The site on this putative acetyltransferase from Pseudomonadota poses a mixed chemical problem. Aromatic and aliphatic side chains lie among acids, amides and the polar backbone of β-strands, so a binder has to cover nonpolar surface without leaving buried polar groups unpaired. The binder here is a nanobody (VHH).

Target sequence: MIQIRNEIRPIRNEDTETLVAIWLEASQFAHSFLGQERLQLQSEQVRDIYLKQAENWVILENGQPAGFIGLMDQFIGGLFIDTKIHGKGLGRQLLDHALELKKTLSLEVYALNTQAHSFYLRNGFTETARDPQDGEGLPFEVIHMSRDL

Starting nanobody: EVQLVESGGGVVQPGRSLRLSCAASGFTISKYFMHWVRQAPGKGLEWIGNILTSGTINYNPSLKSLVTISRDDSTNTLYLQMNSLRAEDTAIYYCARFDPKGGGFSPGSFYWGKGTLVTVSS

This is the structural model for those sequences.
């Protein structure tokens, strides 16, 4: 079986604005229930805090950043793919990369983000818990998931 | 109810050291990724560092030689030790709990303390 494999490498400083744009567009698409103002404020936190604190791996398409996964130990802090790039398995490639590195992965996903929830189920994750509120206390249910290699 | 209360701020002379505390209640800090972040007047947020559930500590490379983060699980308290303070270290210092939701860098992924002001002035 021949697989198309995109290059995956650690984040570089020059990637930052592209990754923030990928995060923002993907989040507007998947998390519109949270409102645009909250998403815009969070894009500043992604730039200034999240991308600096996480172990980030970037997947390239035609030499350009097309997505990234941010890890904190075995926890997936985020997995985001350029919304204009579909059907190329970029998310799965990043997830496989992370699983090979860490052997066990865990994450939290909004129940309303049905695409992400289904993606992780298809990729061997199982639910371990649900919270009726997010970390800010808003009534958006969060699903905890994990997978071992 | 989750609360984070920073303390230990105040006015301090350049060259001195200062230790900030962040008392956590409503959760066990060793079960979460905990962070220190600061904001100087008129500037954006600057991540200082974190301590992960594993106990691993990471620092902003630009600040690594100036700061030390520690956690006391018996008192549920996070600490930031700052040395050789300079005027540019004047800022509000926040501790924060990182709760990544919806794939991490999503809304609701960060709970902030109220902050403590540090003013470095001669």
């Amino acid at each position: 079986m021949i697989q198309i494999r995109n290059e995956i490498r650690p984040i570089r400083n020059e990637d930052t604005e592209t990754l923030v744009a990928i995060w923002l567009e993907a989040s507007q698409f998947a998390h519109s229930f949270l409102g645009q103002e909250r998403l815009q404020l969070q894009s500043e936190q992604v730039r200034d805090i999240y991308l600096k604190q996480a172990e980030n791996w970037v997947i390239l398409e035609n030499g350009q950043p097309a997505g990234f996964i941010g890890l904190m130990d075995q926890f997936i802090g985020g997995l985001f793919i350029d919304t204009k790039i579909h059907g190329k398995g970029l998310g799965r490639q990043l997830l496989d990369h992370a699983l090979e590195l860490k052997k066990t992965l865990s994450l939290e996903v909004y129940a309303l983000n049905t695409q992400a929830h289904s993606f992780y189920l298809r990729n061997g994750f199982t639910e371990t818990a649900r919270d009726p509120q997010d970390g800010e206390g808003l009534p958006f249910e969060v699903i905890h998931m994990s997978r071992d290699l | 109810e989750v609360q984070l209360v920073e303390s230990g701020g105040g006015v301090v002379q350049p060259g001195r050291s200062l230790r900030l505390s962040c008392a956590a209640s409503g959760f066990t800090i060793s079960k979460y990724f905990m962070h220190w972040v600061r904001q100087a007047p008129g500037k954006g947020l600057e991540w200082i560092g974190n301590i992960l559930t594993s106990g691993t500590i990471n620092y902003n490379p630009s600040l690594k030689s100036l700061v030390t983060i520690s956690r006391d699980d018996s008192t549920n308290t996070l600490y930031l030790q700052m040395n050789s303070l300079r005027a540019e270290d004047t800022a509000i210092y926040y501790c924060a709990r990182f709760d990544p939701k919806g794939g991490g860098f999503s809304p609701g992924s960060f709970y902030w303390g109220k902050g403590t002001l540090v003013t470095v002035s001669s």

Residues are numbered sequentially along each chain, not by an antibody scheme. Every structure and outcome below reflects a computed view of the interface, and none is a laboratory measurement.

At the start, nanobody framework residues V37, L45 and W47 gather around I49 on a target helix. F33 in CDR1 rests on the target's strand residues M72 and F75, while G102 and G103 in CDR3 pair with the backbone of target E108. Each step makes one or more replacements in the working design, the best so far, and is compared with it.

Step 1, G102N in CDR3, leaves predicted binding about level. The asparagine keeps glycine's backbone pairing with target E108, adds a hydrogen bond to the backbone of Y110, and lies against Y110 and N113. The position evidently has room for a side chain, but the added contacts bring no clear gain, and the starting sequence remains the working design.

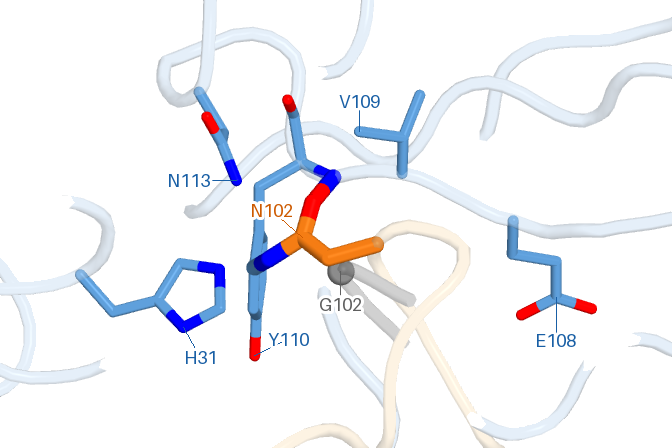
G102N beside target E108, Y110 and N113, with the old residue in gray, the new side chain in orange and target residues in blue. Here and below, any dashes link polar atoms that lie close in one sampled model; the discussion ignores those that don't recur across predictions.

In step 2, K101M in CDR3 comes out far behind in the prediction. The lysine lies against target Y110 and D134, whereas the methionine variant cannot be placed with confidence. Methionine offers similar reach without the charge, which suggests that lysine's amino group matters near this acidic patch.

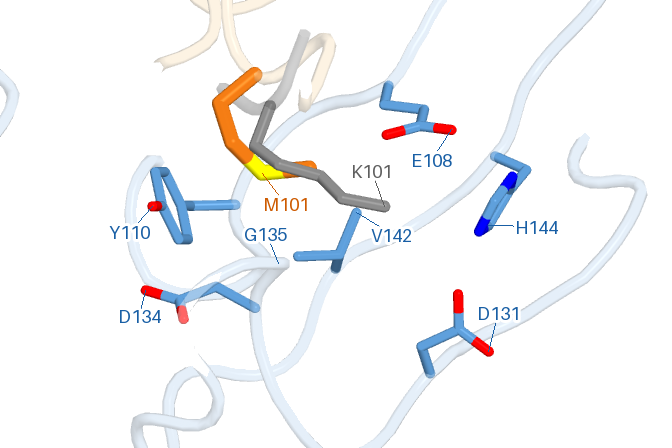
K101M amid target E108, Y110, D131 and D134.

Step 3, H35F/L52W, is predicted to strengthen binding. In CDR1, H35 hydrogen-bonds to target Q53; phenylalanine gives up that bond but touches both Q53 and I49. In CDR2, leucine lies against target D73, while tryptophan reaches Q53 and M72. The pose shifts, adding hydrogen bonds from binder N50 to target Q53 and from binder T56 to target D73, although binder W47 leaves I49 and binder D99 approaches the like-charged target E108. The new rings plausibly cover nonpolar surface better, but neither can be credited alone. Both enter the working design.

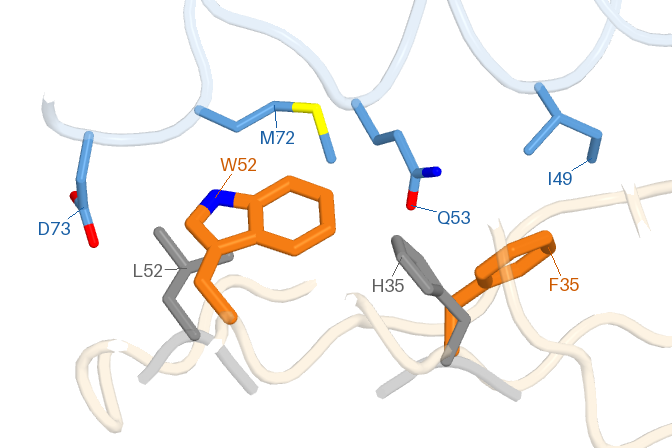
H35F/L52W with target I49, Q53, M72 and D73.

With F33R/F35Y in step 4, the modelled interaction gets much weaker. These CDR1 phenylalanines cover target M72/F75 and I49/Q53 respectively, and the variant has no reliable pose. Putting a charge and a hydroxyl into largely nonpolar contacts is a likely cost, though their shares cannot be separated.

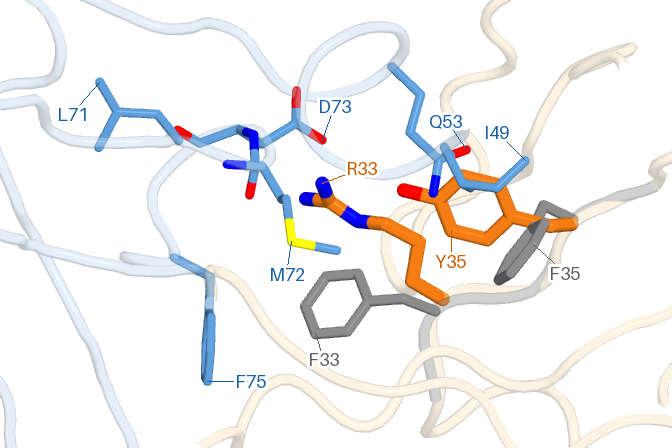
F33R/F35Y laid onto the earlier pose, near target I49, Q53, M72 and F75.

Step 5 introduces N50E/F98P, which is predicted to bind far worse. N50 in CDR2 had hydrogen-bonded to target Q53, and F98 in CDR3 had rested on target Y50 and M72. No dependable arrangement emerges afterward. Proline removes an aromatic ring and constrains the backbone, while glutamate adds charge and cannot donate a side-chain hydrogen bond; either could be responsible.

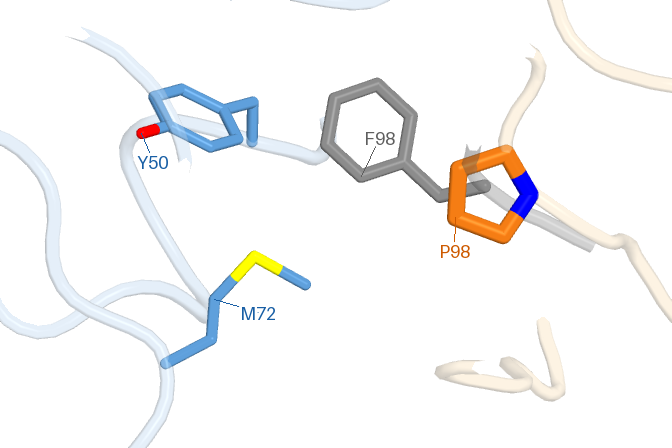
F98P superimposed on the earlier pose, beside target Y50 and M72.

In step 6, F33I/D99L falls far behind in the prediction. Leucine removes the CDR3 acid that sat close to target E108, which might seem helpful, but isoleucine takes away the ring covering target M72 and F75. The pose is too uncertain to read new contacts from, so the effect of relieving the repulsion alone remains unknown.

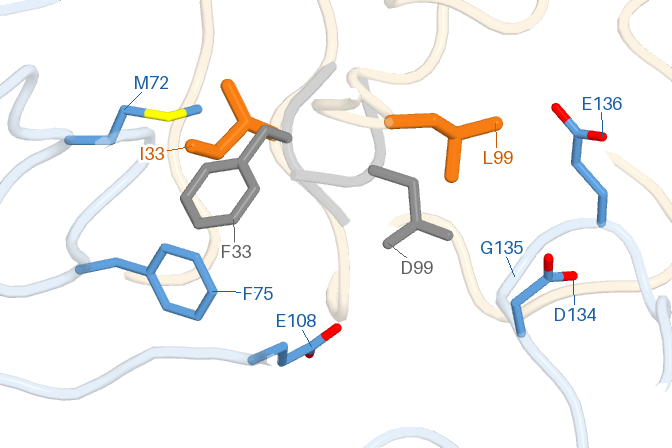
F33I/D99L overlaid on the earlier pose, with target M72, F75 and E108.

Step 7, F33W/S109D, is predicted to weaken binding. Tryptophan still covers target M72 and F75. In CDR3, S109 only grazes target E136, whereas aspartate gains a salt bridge to R38 and a hydrogen bond to Q42 but presses against the negative E136. Binder W52 also loses target Q53. Repulsion or the bulkier ring may outweigh the new polar bonds.

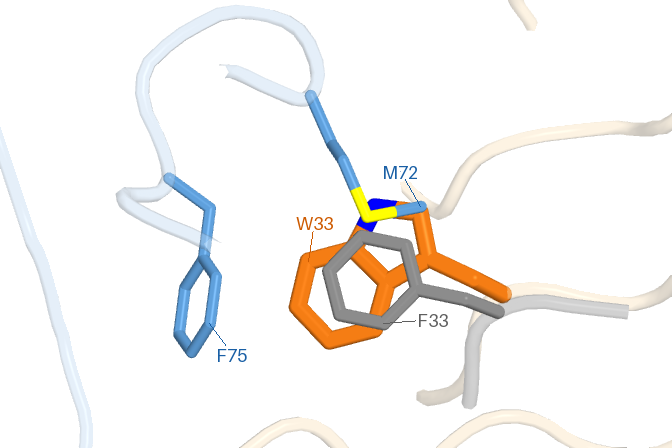
F33W against target M72 and F75.

F33Y alone, in step 8, makes the modelled interaction much weaker. Tyrosine meets the same target residues as phenylalanine, M72 and F75. Elsewhere, binder W52 loses target Q53, while CDR3 gains contact with target F80 and Q42. These changes do not explain so large a drop; one possibility is that the hydroxyl is poorly accommodated in a nonpolar setting.

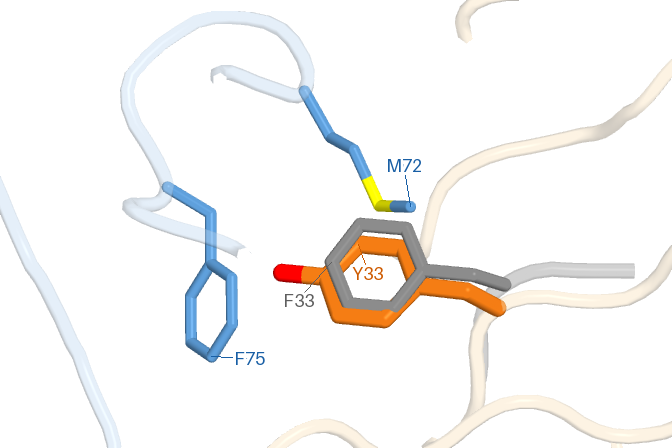
F33Y against target M72 and F75.

Step 9, G104S in CDR3, comes out behind in the prediction. Glycine skims target N113, A116 and Y120, and serine makes similarly light contact with L79, F80, A116 and Y120. Binder W52 again parts from target Q53. The side chain gains little and may restrict a loop shape that glycine adopts easily.

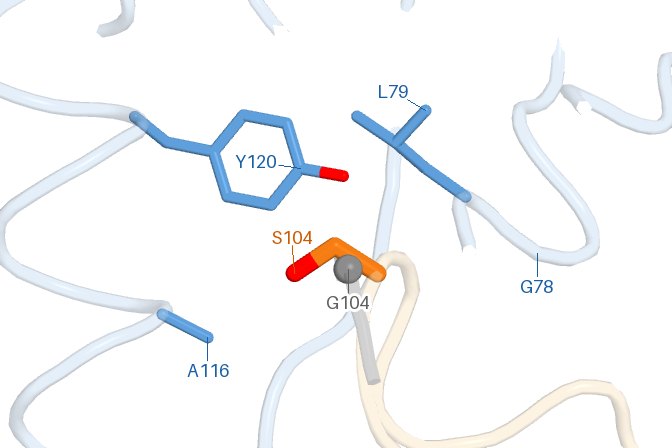
G104S near target G78, L79, A116 and Y120.

In step 10, the K101R variant is predicted to bind far worse. In the current working design, lysine forms a salt bridge with target E108 and lies along E108, Y110 and V142. Arginine touches D134 and V142 and loses the bridge. Taken with the methionine result, this suggests that the position depends on lysine's shape as well as its charge.

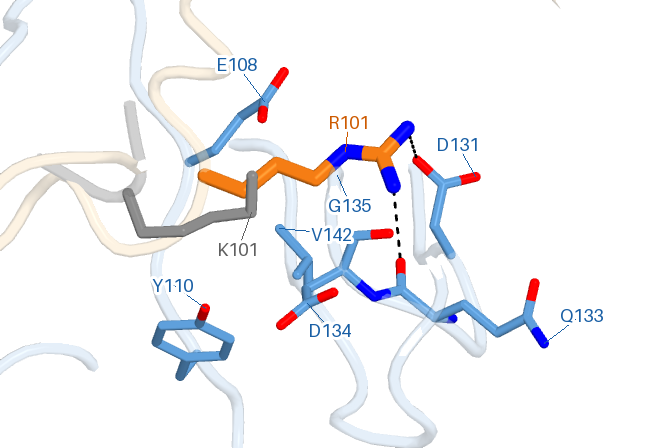
K101R among target E108, Y110, D134 and V142.

Step 11 tries K101R/G103T, and the modelled interaction again gets much weaker. Arginine now bridges to target D131 in place of lysine's bridge to E108. Threonine loses the backbone pairing that G103 had with target E108 and merely brushes E108 and V109. A β-branched residue may fit this close approach badly, although K101R alone already causes a large loss.

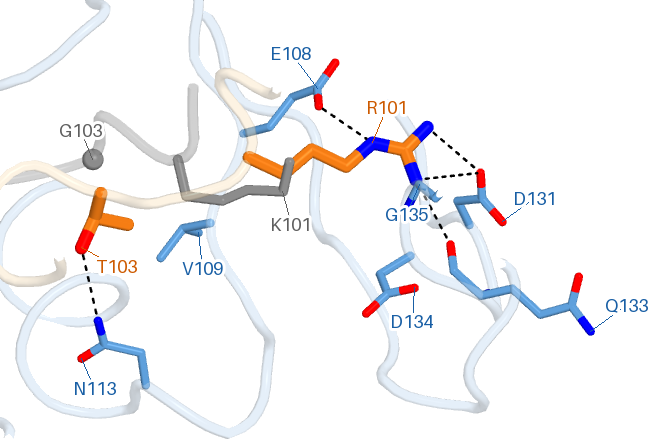
K101R/G103T with target E108, V109, D131 and D134.

P100M/S109W, in step 12, is predicted to weaken binding greatly. Methionine retains proline's contacts with target F75 and G77 and adds M72. Tryptophan trades serine's faint contact with target E136 for L34 and Q42, while binder W52 loses target Q53. The added packing gives no hint of the outcome; losing proline's restraint on CDR3 is one possible cause.

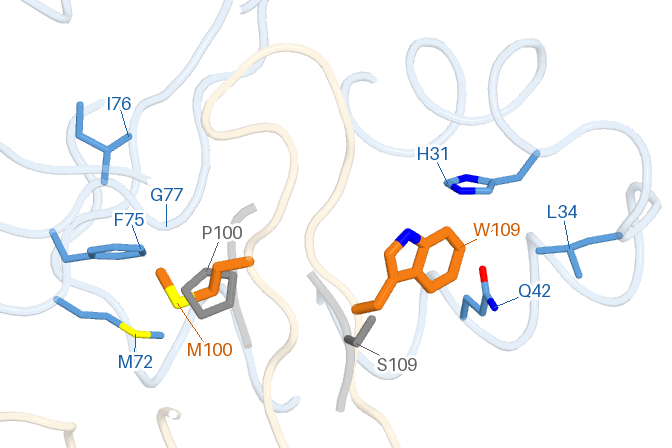
P100M/S109W with target L34, Q42, M72, F75 and G77.

Step 13, G102D, comes out ahead in the prediction. In the working pose, glycine pairs with the backbone of target L79. Aspartate pairs with target E108 instead and hydrogen-bonds to N113 and the Y110 backbone, while binder G104 takes over the bond to L79. Binder D99 no longer crowds target E108, though K101 also loses its packing there. Asparagine made similar contacts without a gain, so the carboxylate may be the better acceptor here, with the caveat that asparagine was tried in an earlier design. G102D joins H35F/L52W in the working design.

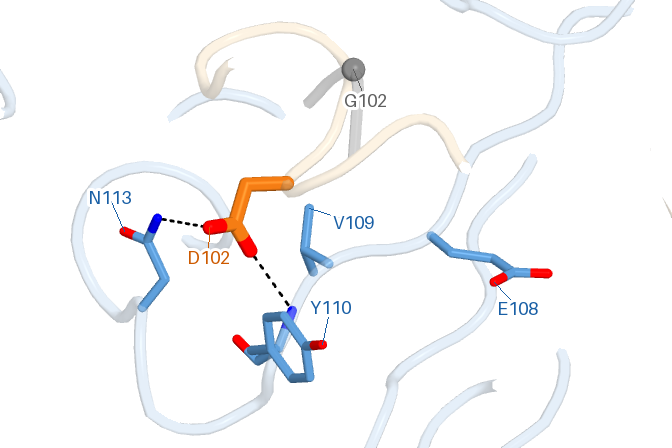
G102D beside target E108, Y110 and N113, with the old binder laid onto the new pose.

In step 14, F33L leaves the modelled interaction much weaker. With the ring that covered target M72 and F75 gone, the nanobody finds no trustworthy placement. Leucine is also nonpolar, so this single replacement implies that phenylalanine's flat aromatic shape matters beyond its hydrophobicity.

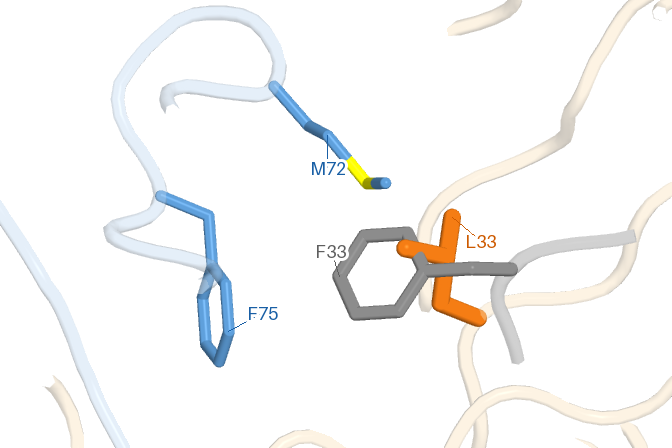
F33L with target M72 and F75.

Step 15, R97Y/P100G in CDR3, is predicted to bind far worse. Arginine's hydrogen bond to the backbone of target G135 gives way to a glancing tyrosine contact. Proline had covered target M72, F75 and G77, whereas glycine scarcely reaches F75 and E108. CDR2 also loses contacts with target Q53 and D73. A looser, less anchored CDR3 could account for this, but neither replacement is isolated.

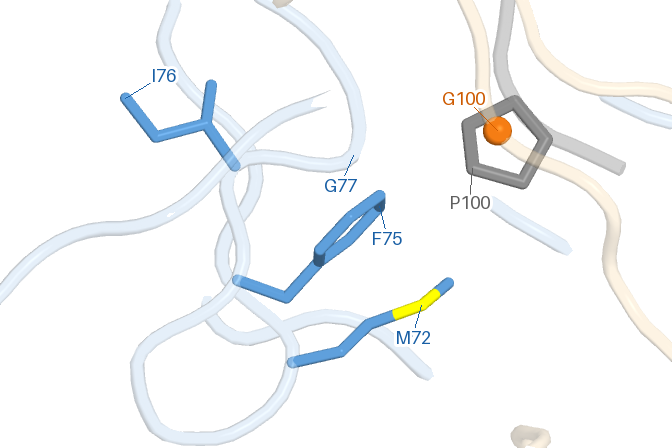
P100G near target M72, F75, I76 and G77.

With F35H/G103S in step 16, the design comes out far behind in the prediction. Restored histidine touches target Q53 but not I49, and binder W47, N50 and W52 change or lose their contacts with Q53. Serine keeps glycine's backbone bonds to target E108 and Y120, adds hydrogen bonds to the I76 and E108 backbones, and touches I76 and L107. The contacts cast more suspicion on histidine, although crowding by serine cannot be excluded.

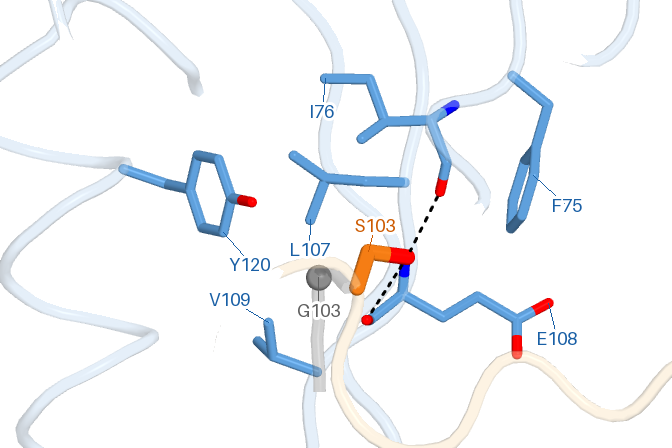
G103S among target I76, L107, E108 and Y120.

Step 17, Y32F/P100L, is predicted to weaken binding sharply. In CDR1, either ring at position 32 rests on target G135. Leucine keeps proline's contacts with target M72 and G77 but loses F75; binder F98 also leaves target Y50, and binder F105 leaves target L79. This fits a disturbance of CDR3, though the missing tyrosine hydroxyl may contribute.

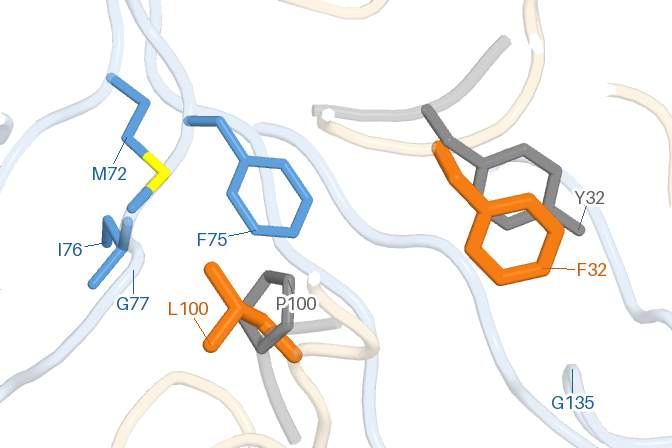
Y32F/P100L with target M72, F75, G77 and G135.

In step 18, F35H/W52R makes the modelled interaction far weaker. Histidine again lacks phenylalanine's contact with target I49. Tryptophan had spanned target Q53, M72 and D73, while arginine engages only D73, through a salt bridge. The pose shifts and binder F33 loses target F75. Even with binder K101 regaining its bridge to target E108, charge pairing apparently fails to replace the aromatic coverage.

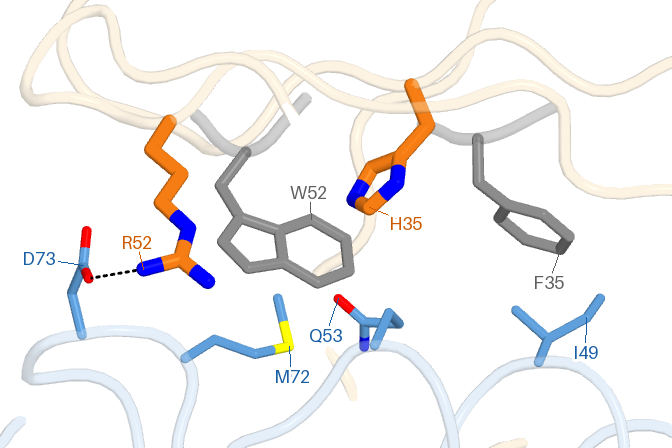
F35H/W52R with target I49, Q53, M72 and D73.

The best design overall is the one from step 13, which carries H35F/L52W/G102D. It is predicted to bind far better than the starting nanobody, and its interface is modelled with confidence.

Final sequence: EVQLVESGGGVVQPGRSLRLSCAASGFTISKYFMFWVRQAPGKGLEWIGNIWTSGTINYNPSLKSLVTISRDDSTNTLYLQMNSLRAEDTAIYYCARFDPKDGGFSPGSFYWGKGTLVTVSS

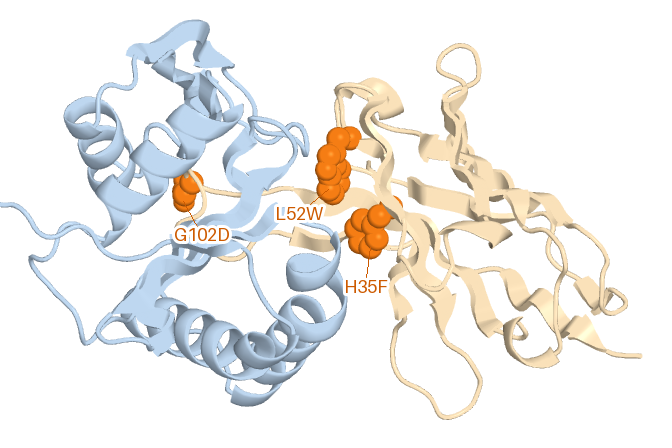
The whole final complex, with the target in pale blue, the nanobody in pale orange and the side chains of F35, W52 and D102 as orange spheres.

For this target, the predictions favor aromatic coverage of the surface formed by its I49, Y50, Q53, M72 and F75. Binder F33, F35, W52 and F98 supply it, supported by the framework and by CDR2 hydrogen bonds to target Q53 and D73. Phenylalanine at position 33 is preferred to both tyrosine and leucine, while the evidence for F35 and W52 applies to the pair.

In CDR3, the predictions favor a loop that pairs with the target backbone at E108 and L79. That means lysine at 101, aspartate at 102 to accept hydrogen bonds from target Y110 and N113, and glycine at 104, with binder F105 resting among target L79, A116, F119 and Y120. Binder P100 and G103 also appear worth keeping, although they were only replaced alongside other residues. The changes to avoid, on these predictions, are putting polar or charged groups in place of the central rings, exchanging K101 for a near relative, and disturbing the loop's proline and remaining glycines, even when a variant gains a salt bridge or extra packing.